# Mutating a minibinder against a TIR domain-containing protein

The target is a TIR domain-containing protein from Pseudomonadota.

Target sequence: MIAKSMDSGAVLRESSELDPSTKKFDVFLCHAIRDAEIVLGAKRILEQQNLQVYVDWIVDPEMDRTAVTAKTAATLRNRMQCSSSLLYLFSNNSKRSRWMPWELGYFDGLKGNVGVLPVTPDIGDLDFTQEEYLDLYPKVELINSSLIVNRTKNNPVRAEDRDNYKPFSSWVGGTDKLRL

Starting minibinder: MKLEDMDEDQLEGALYRVYQEAVVKAEKDPEEYAYLRELAREVAKKLDALDEGEGEEREELIEDLKELFREILEEIEKGGVSEEYRERWRRYRQ

Structure prediction before any mutation:
Amino acid sequence: MIAKSMDSGAVLRESSELDPSTKKFDVFLCHAIRDAEIVLGAKRILEQQNLQVYVDWIVDPEMDRTAVTAKTAATLRNRMQCSSSLLYLFSNNSKRSRWMPWELGYFDGLKGNVGVLPVTPDIGDLDFTQEEYLDLYPKVELINSSLIVNRTKNNPVRAEDRDNYKPFSSWVGGTDKLRL
Amino acid sequence: MKLEDMDEDQLEGALYRVYQEAVVKAEKDPEEYAYLRELAREVAKKLDALDEGEGEEREELIEDLKELFREILEEIEKGGVSEEYRERWRRYRQ
């Protein structure tokens, strides 16, 4: 049936298939609960890049994200531990989220592959005090059908722009998190 | 707990669960659930307005949201649902 040795991380995974709590994801999609339509759109775009995406109300529908409880925190920690990256879906609704800042901080400390996924390039009149905080992390964009991670432009350490952006797969697999 | 007995946090939680269900159904079958999609979008708009509202405006929005919640559940159930699904939402109908 299944080869016993696992190597490239290509497959796997009897335990992943039989125990949903250990399923691996490429992206933990950190989002406001009011953004459901945007979340489905973002999930679809990421899946077109062959990425497995965690969306809590899709994967863990019994979890109540409106309550801040130890059980909810434990579930979210487990899912983040099983994810290769966290993408922070930046929208008008992000400022009211109880869990998004906590998830961001936890994942940054855990693995560091944190990127900001803006829902619109023009976030114009958002009086968003968290905006300075989010500038620490690279931006994730779809450019010419490729998912690209860009370091914040306020870092003059590198002379070439190519040192400041990577394909998503190289970013996840590499050691440079592109954060400030 | 009945819908009218909920505080705002409890109502918001219930609204989000039914909103997410509505969005998922409308994405899977847009023609069948076009009206449900409209209702879901109205919930999102009124929740945004609720964040900005005060006084009588908030009270009116809350009542509107309760009406939308009931209507969304009715629309979801028209398509047939499992008993497990009905049990999940039973407390909100009483």

All structures and changes in binding here are computed predictions, not measurements.

## 1. Tyrosine in place of Val24

With tyrosine in place of the binder's Val24, predicted binding goes up. The valine, on helix 1, touches only the target's Trp57, whereas the tyrosine also reaches Leu40 and Ile58. The larger ring probably covers this hydrophobic patch more fully. The pose shifts, costing binder Val23 its contact with target Leu40 and binder Leu47 a backbone hydrogen bond to target Arg34. This mutant becomes the baseline.

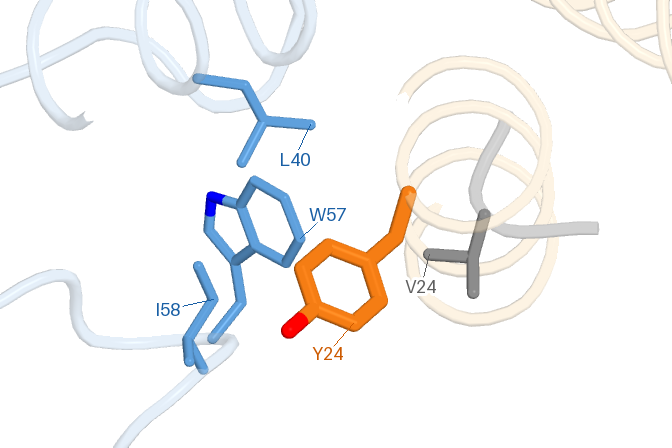
Tyrosine (orange) in place of Val24 (gray), with the target's Leu40, Trp57 and Ile58 in blue. Only one of the repeated predictions is pictured each time, with dashes for its possible hydrogen bonds; only those that persist from model to model count as bonds in the text.

## 2. Glutamate in place of Tyr16

Given glutamate in place of Tyr16, the model would expect improved binding. The tyrosine, also on helix 1, lies against the target's Ile33, Arg34 and Thr66 and hydrogen-bonds to Arg34. Glutamate gives up Thr66 but keeps the other packing and forms a salt bridge with Arg34, a plausible source of the gain. The pose moves again, bringing binder Gln20 against target Ile33 and taking binder Tyr24 off target Leu40. Glu16 joins the baseline.

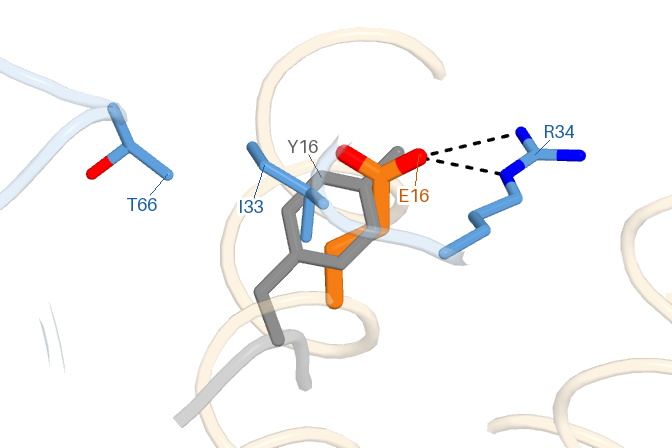
Glutamate in place of Tyr16, with target Ile33, Arg34 and Thr66.

## 3. Arginine in place of Glu87

My guess from the prediction is that arginine in place of Glu87 leaves binding about unchanged. The glutamate, on helix 4, has no lasting contact with the target. The arginine pairs with target Glu62, but the binder's neighboring Arg88 loses its own salt bridge to that residue, so one pairing seems merely to replace another. The baseline stands.

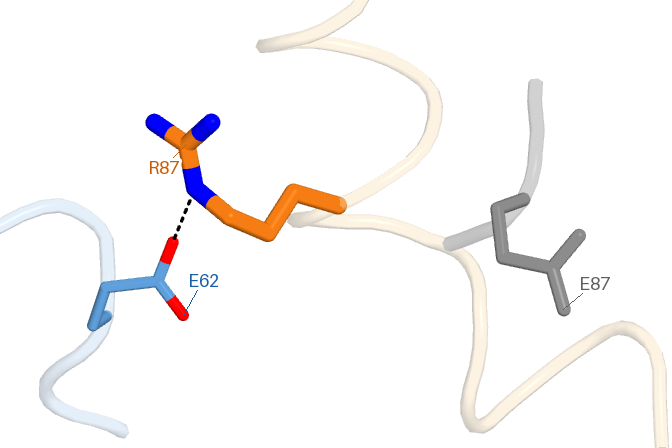
Arginine in place of Glu87 near target Glu62, with the old binder overlaid on the new pose.

## 4. Lysine in place of Arg88

Lysine in place of Arg88 is predicted to be roughly neutral for binding, relative to the baseline. The arginine forms a salt bridge with target Glu62, while the lysine, though also positive, finds no stable partner. This helix 4 salt bridge therefore appears to contribute little. The mutation is set aside.

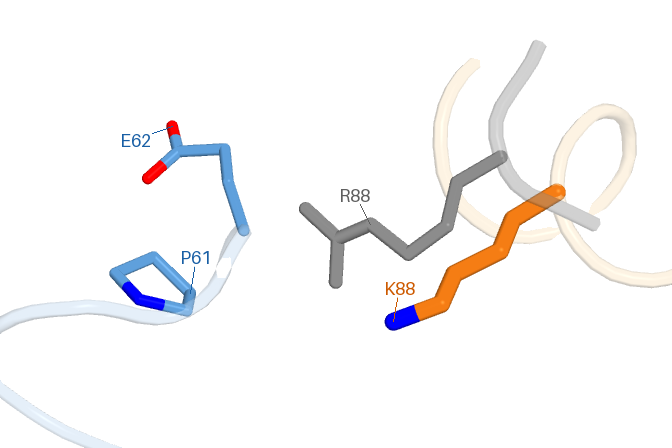
Lysine in place of Arg88, with target Pro61 and Glu62.

## 5. Isoleucine in place of Gly79

With isoleucine in place of Gly79, the modelled affinity seems much the same as the baseline's. Neither residue at this loop position stays in touch with the target, so the added hydrophobic bulk has nothing there to cover. Contacts come and go elsewhere with no clear net effect, and Gly79 stays.

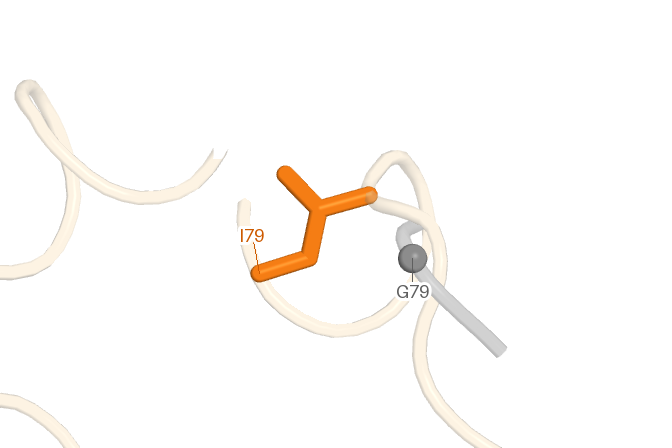
Isoleucine in place of Gly79, with no target residue near enough to draw.

## 6. Serine in place of Gly13

Between the baseline and the mutant with serine in place of Gly13, neither is clearly the better predicted binder. The glycine, on helix 1, only grazes target Thr66. Serine rests against that threonine and hydrogen-bonds to it. Such a bond may be worth little more than the bonds to water it replaces. The baseline is kept.

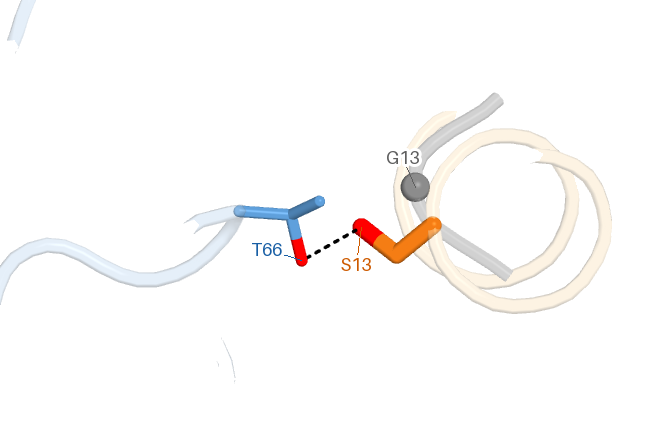
Serine in place of Gly13, with target Thr66.

## 7. Arginine in place of Gln20

When arginine goes in place of Gln20, predicted binding goes down. Both side chains reach from helix 1 to the target's Ile33 and Trp57, so the contacts alone do not explain the drop. A charged group may be costly to hold against these nonpolar neighbors. Gln20 is retained.

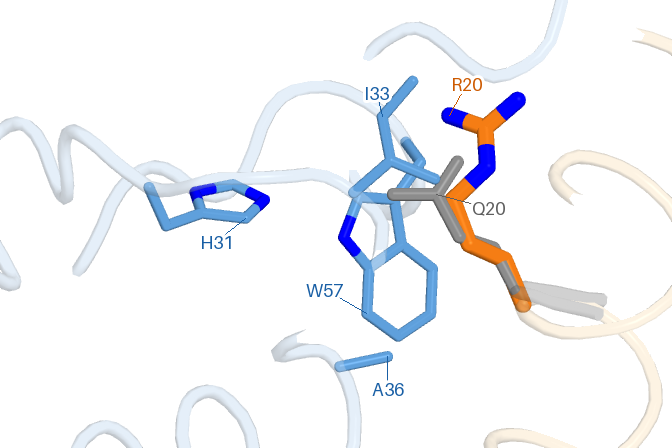
Arginine in place of Gln20, with target His31, Ile33, Ala36 and Trp57.

## 8. Asparagine in place of Asp51

Given asparagine in place of Asp51, the model would expect essentially unaltered binding. The aspartate, in a loop after helix 2, makes salt bridges with the target's Arg34 and Arg96 and leans on Arg96. Asparagine keeps that packing and hydrogen-bonds to both arginines. A polar partner seems to be enough here, even without the charge. The baseline does not change.

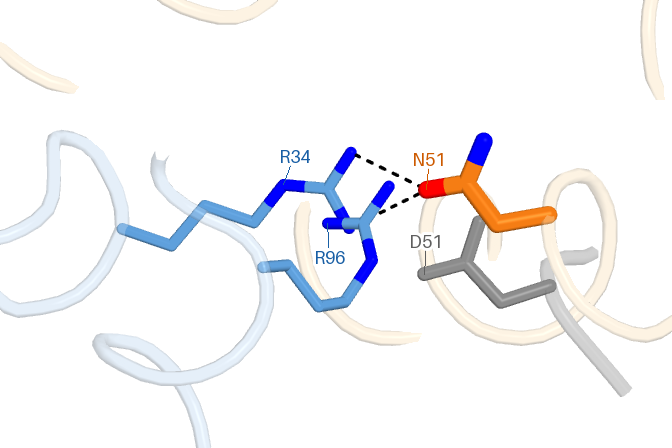
Asparagine in place of Asp51, with target Arg34 and Arg96.

## 9. Tryptophan in place of Glu16

My reading of the prediction is that tryptophan in place of Glu16 weakens binding. The indole still lies against target Ile33 and Arg34, but cannot make glutamate's salt bridge with Arg34. Binder Glu12 also loses its bridge to Arg34, and binder Asp51 its bridge to target Arg96. Together with the earlier tyrosine, this suggests that negative charge serves position 16 better than aromatic bulk. Glu16 stays.

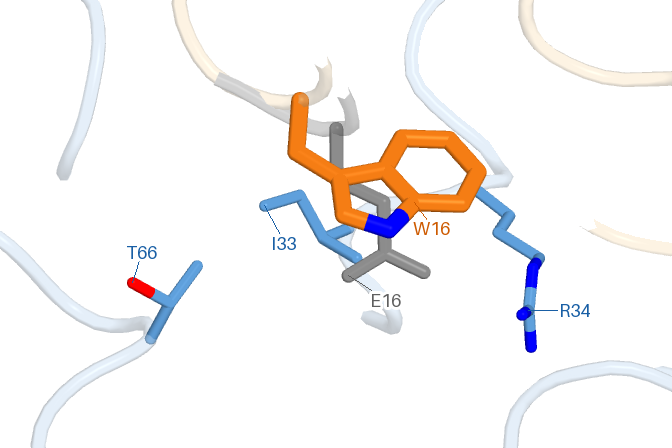
Tryptophan in place of Glu16, with target Ile33, Arg34 and Thr66.

## 10. Phenylalanine in place of Arg41

Phenylalanine in place of Arg41 is likely, by the model, to be detrimental to binding. The arginine extends from helix 2 to lie along target Glu37 and form a salt bridge with it. The phenyl ring offers nothing to a carboxylate and makes no persistent contact with the target, which probably accounts for the loss. The baseline keeps Arg41.

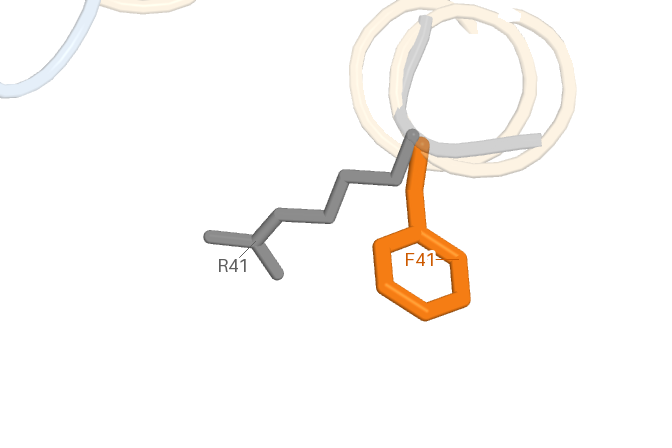
Phenylalanine in place of Arg41, with the old binder overlaid on the new pose and no target residue near enough to draw.

## 11. Arginine in place of Glu27

With arginine in place of Glu27, the computed affinity appears lower than the baseline's. Either residue at this helix 1 position touches target Leu40, but the arginine also puts a positive charge near target Arg44. Repulsion between them is the likely cost, and the mutation is dropped.

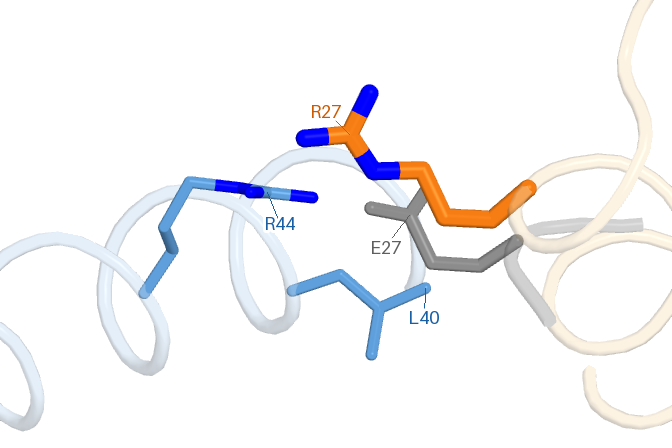
Arginine in place of Glu27, with target Leu40 and Arg44.

## 12. Glutamate in place of Gln20

Of the baseline and the mutant with glutamate in place of Gln20, the better predicted binder is the baseline. Glutamate has nearly the shape of glutamine and keeps the contacts with target Ile33 and Trp57, but its charge sits close to target Asp56. Since arginine also fares worse here, the site may prefer an uncharged side chain. Gln20 remains.

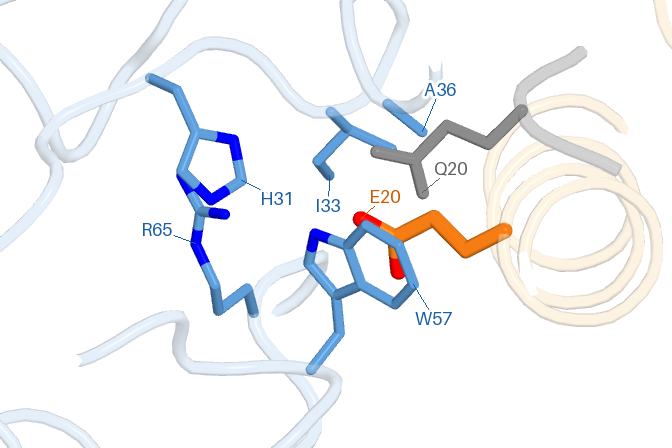
Glutamate in place of Gln20, with target His31, Ile33, Ala36, Trp57 and Arg65.

## 13. Arginine in place of Glu16

With arginine in place of Glu16, predicted binding falls sharply. The glutamate touches target Ile33 and pairs with target Arg34, whereas the mutant cannot be placed on the target reliably, so its contacts are unknown. Presumably the charge reversal turns attraction to Arg34 into repulsion. The baseline is unchanged.

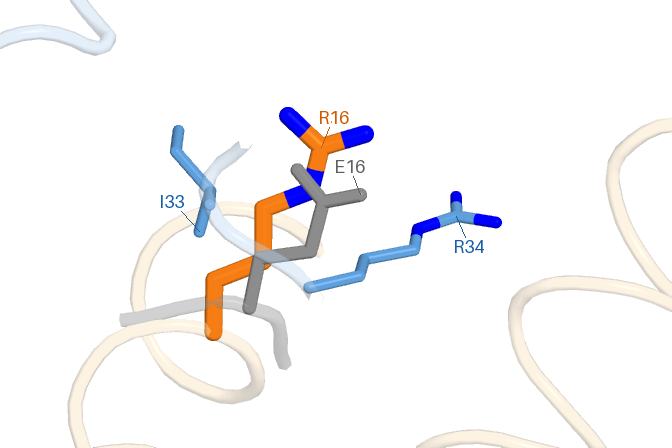
Arginine in place of Glu16, with target Ile33 and Arg34.

## 14. Phenylalanine in place of Asp51

Given phenylalanine in place of Asp51, the model would expect diminished binding. The ring rests against target Arg34 and Arg96 but supplies neither aspartate's salt bridges nor asparagine's hydrogen bonds. The comparison suggests that these arginines want a polar partner at position 51, and that packing alone is a poor substitute. Asp51 is kept.

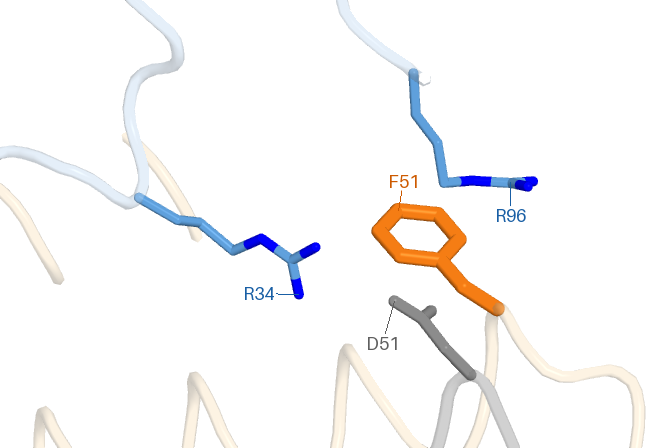
Phenylalanine in place of Asp51, with target Arg34 and Arg96.

## 15. Leucine in place of Ala44, arginine in place of Glu87 and lysine in place of Arg88

My guess from the model is that leucine in place of Ala44, arginine in place of Glu87 and lysine in place of Arg88 together strengthen binding. On helix 2, Ala44 has no regular contact with the target, while Leu44 lies against target Arg34, whose long side chain offers some nonpolar surface. On helix 4, Arg87 engages the target no more than Glu87 does, and Lys88 merely brushes target Pro61, without Arg88's bridge to target Glu62.

The helix 4 mutations are each about neutral alone, but Leu44 is never tested alone, so the gain can be assigned only to the combination. All three enter the baseline.

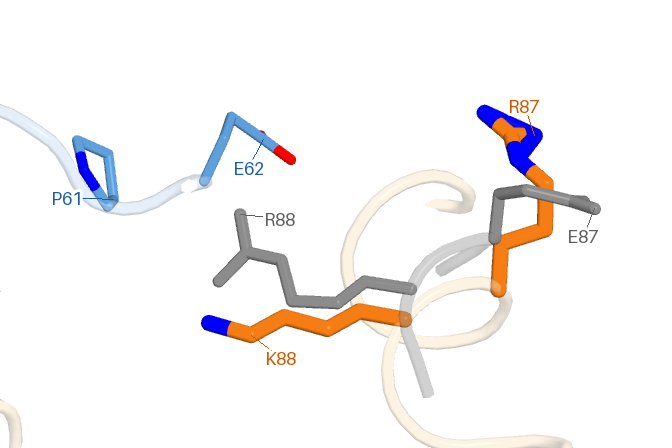
Lysine in place of Arg88 and arginine in place of Glu87, with target Pro61 and Glu62.

## 16. Phenylalanine in place of Tyr85

Relative to the baseline, phenylalanine in place of Tyr85 is predicted to benefit binding. Neither ring, on helix 4, keeps contact with the target, so the effect of removing the hydroxyl is presumably indirect. The pose shifts: binder Tyr19 trades a hydrogen bond to the backbone of target Arg34 for packing and a hydrogen bond with target Glu37. Binder Arg37 takes over from binder Arg41 in lying against that glutamate, and binder Leu47 leaves target Arg34. The contacts do not reveal why the mutation causes this shift. Phe85 is carried forward.

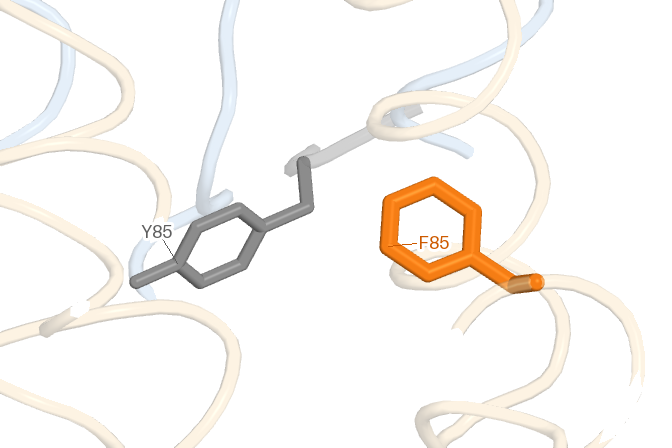
Phenylalanine in place of Tyr85, with the old binder overlaid on the new pose and no target residue near enough to draw.

## 17. Aspartate in place of Leu44

With aspartate in place of Leu44, the predicted affinity is far lower than the baseline's. Where leucine simply rests on target Arg34, aspartate makes a salt bridge and a backbone hydrogen bond with it. However, the pose moves. Although binder Asp51 regains its bridges to target Arg34 and Arg96, binder Glu12 and Glu16 both lose theirs to Arg34, and binder Arg17 comes off target Asp64. The added acid seems to compete for an arginine that already has better partners on helix 1. Leu44 stays.

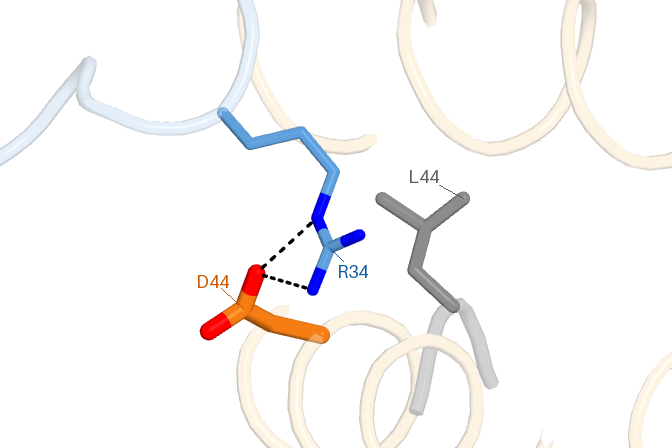
Aspartate in place of Leu44, with target Arg34.

## 18. Arginine in place of Glu16, glutamine in place of Asp48 and valine in place of Leu73

Between the baseline and the mutant with arginine in place of Glu16, glutamine in place of Asp48 and valine in place of Leu73, the baseline is by far the better predicted binder. In the baseline, Glu16 and helix 2's Asp48 both pair with target Arg34, and Leu73, on helix 3, touches target Met6. The mutant yields no trustworthy pose. Arg16 does comparable damage alone on an earlier baseline and may suffice here, so the effects of the other mutations cannot be separated. None is kept.

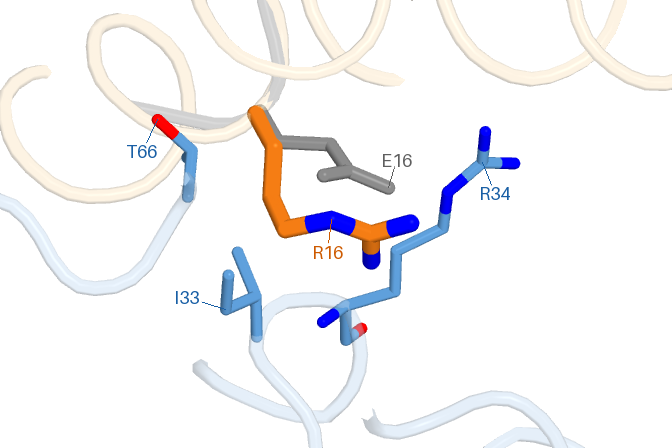
Arginine in place of Glu16, with target Ile33, Arg34 and Thr66 and the mutant overlaid on the earlier design's pose.

## The resulting design

The best design overall is the baseline from mutant 16, carrying Glu16, Tyr24, Leu44, Phe85, Arg87 and Lys88. It is predicted to bind far better than the starting minibinder, and its interface is modelled with confidence.

Final sequence: MKLEDMDEDQLEGALERVYQEAVYKAEKDPEEYAYLRELAREVLKKLDALDEGEGEEREELIEDLKELFREILEEIEKGGVSEEFRRKWRRYRQ

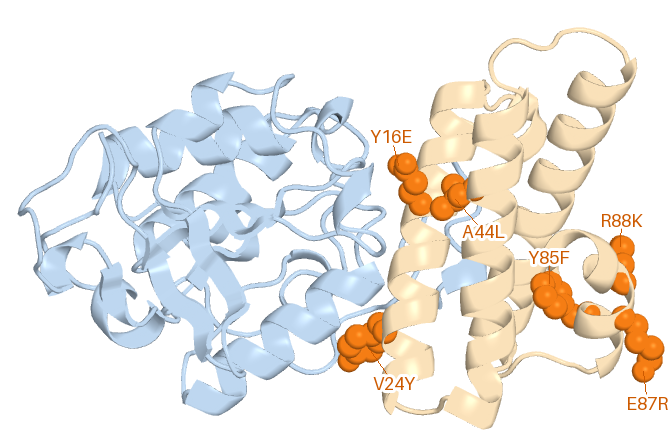
The whole final complex, with the target in pale blue, the binder in pale orange and the side chains that differ from the start as orange spheres.

## What the target wants from a binder

The predictions favor a well-placed set of acids around target Arg34, supplied by binder Glu12, Glu16 and Asp48, with Leu44 packed alongside. Position 16 does best with glutamate, less well with aromatic rings and far worse with arginine. More acid is not always better, as aspartate at 44 shows. Position 51 prefers a polar side chain to phenylalanine, although Asp51 is not among the final contacts.

On the hydrophobic surface formed by target Ile33, Ala36, Leu40, Trp57 and Ile58, the model favors tyrosine over valine at binder position 24, next to Val23, and neutral glutamine over either arginine or glutamate at 20.

Around that surface, the favored charges complement the target's. Binder Arg37 and Arg41 meet target Glu37, helped by a hydrogen bond from binder Tyr19, and binder Glu27 faces target Arg44. Phenylalanine at 41 and arginine at 27 are best avoided. Binder Arg17 and Glu21 pair with target Asp64 and Arg13, and binder Leu3 and Leu73 touch target Met6, though none of these is tested individually.

Pairing with target Glu62 or adding a hydrogen bond to target Thr66 brings little predicted benefit. Positions outside the interface can still matter, as Phe85 shows, so the predictions favor judging each mutation by the whole pose as well as by its own contacts.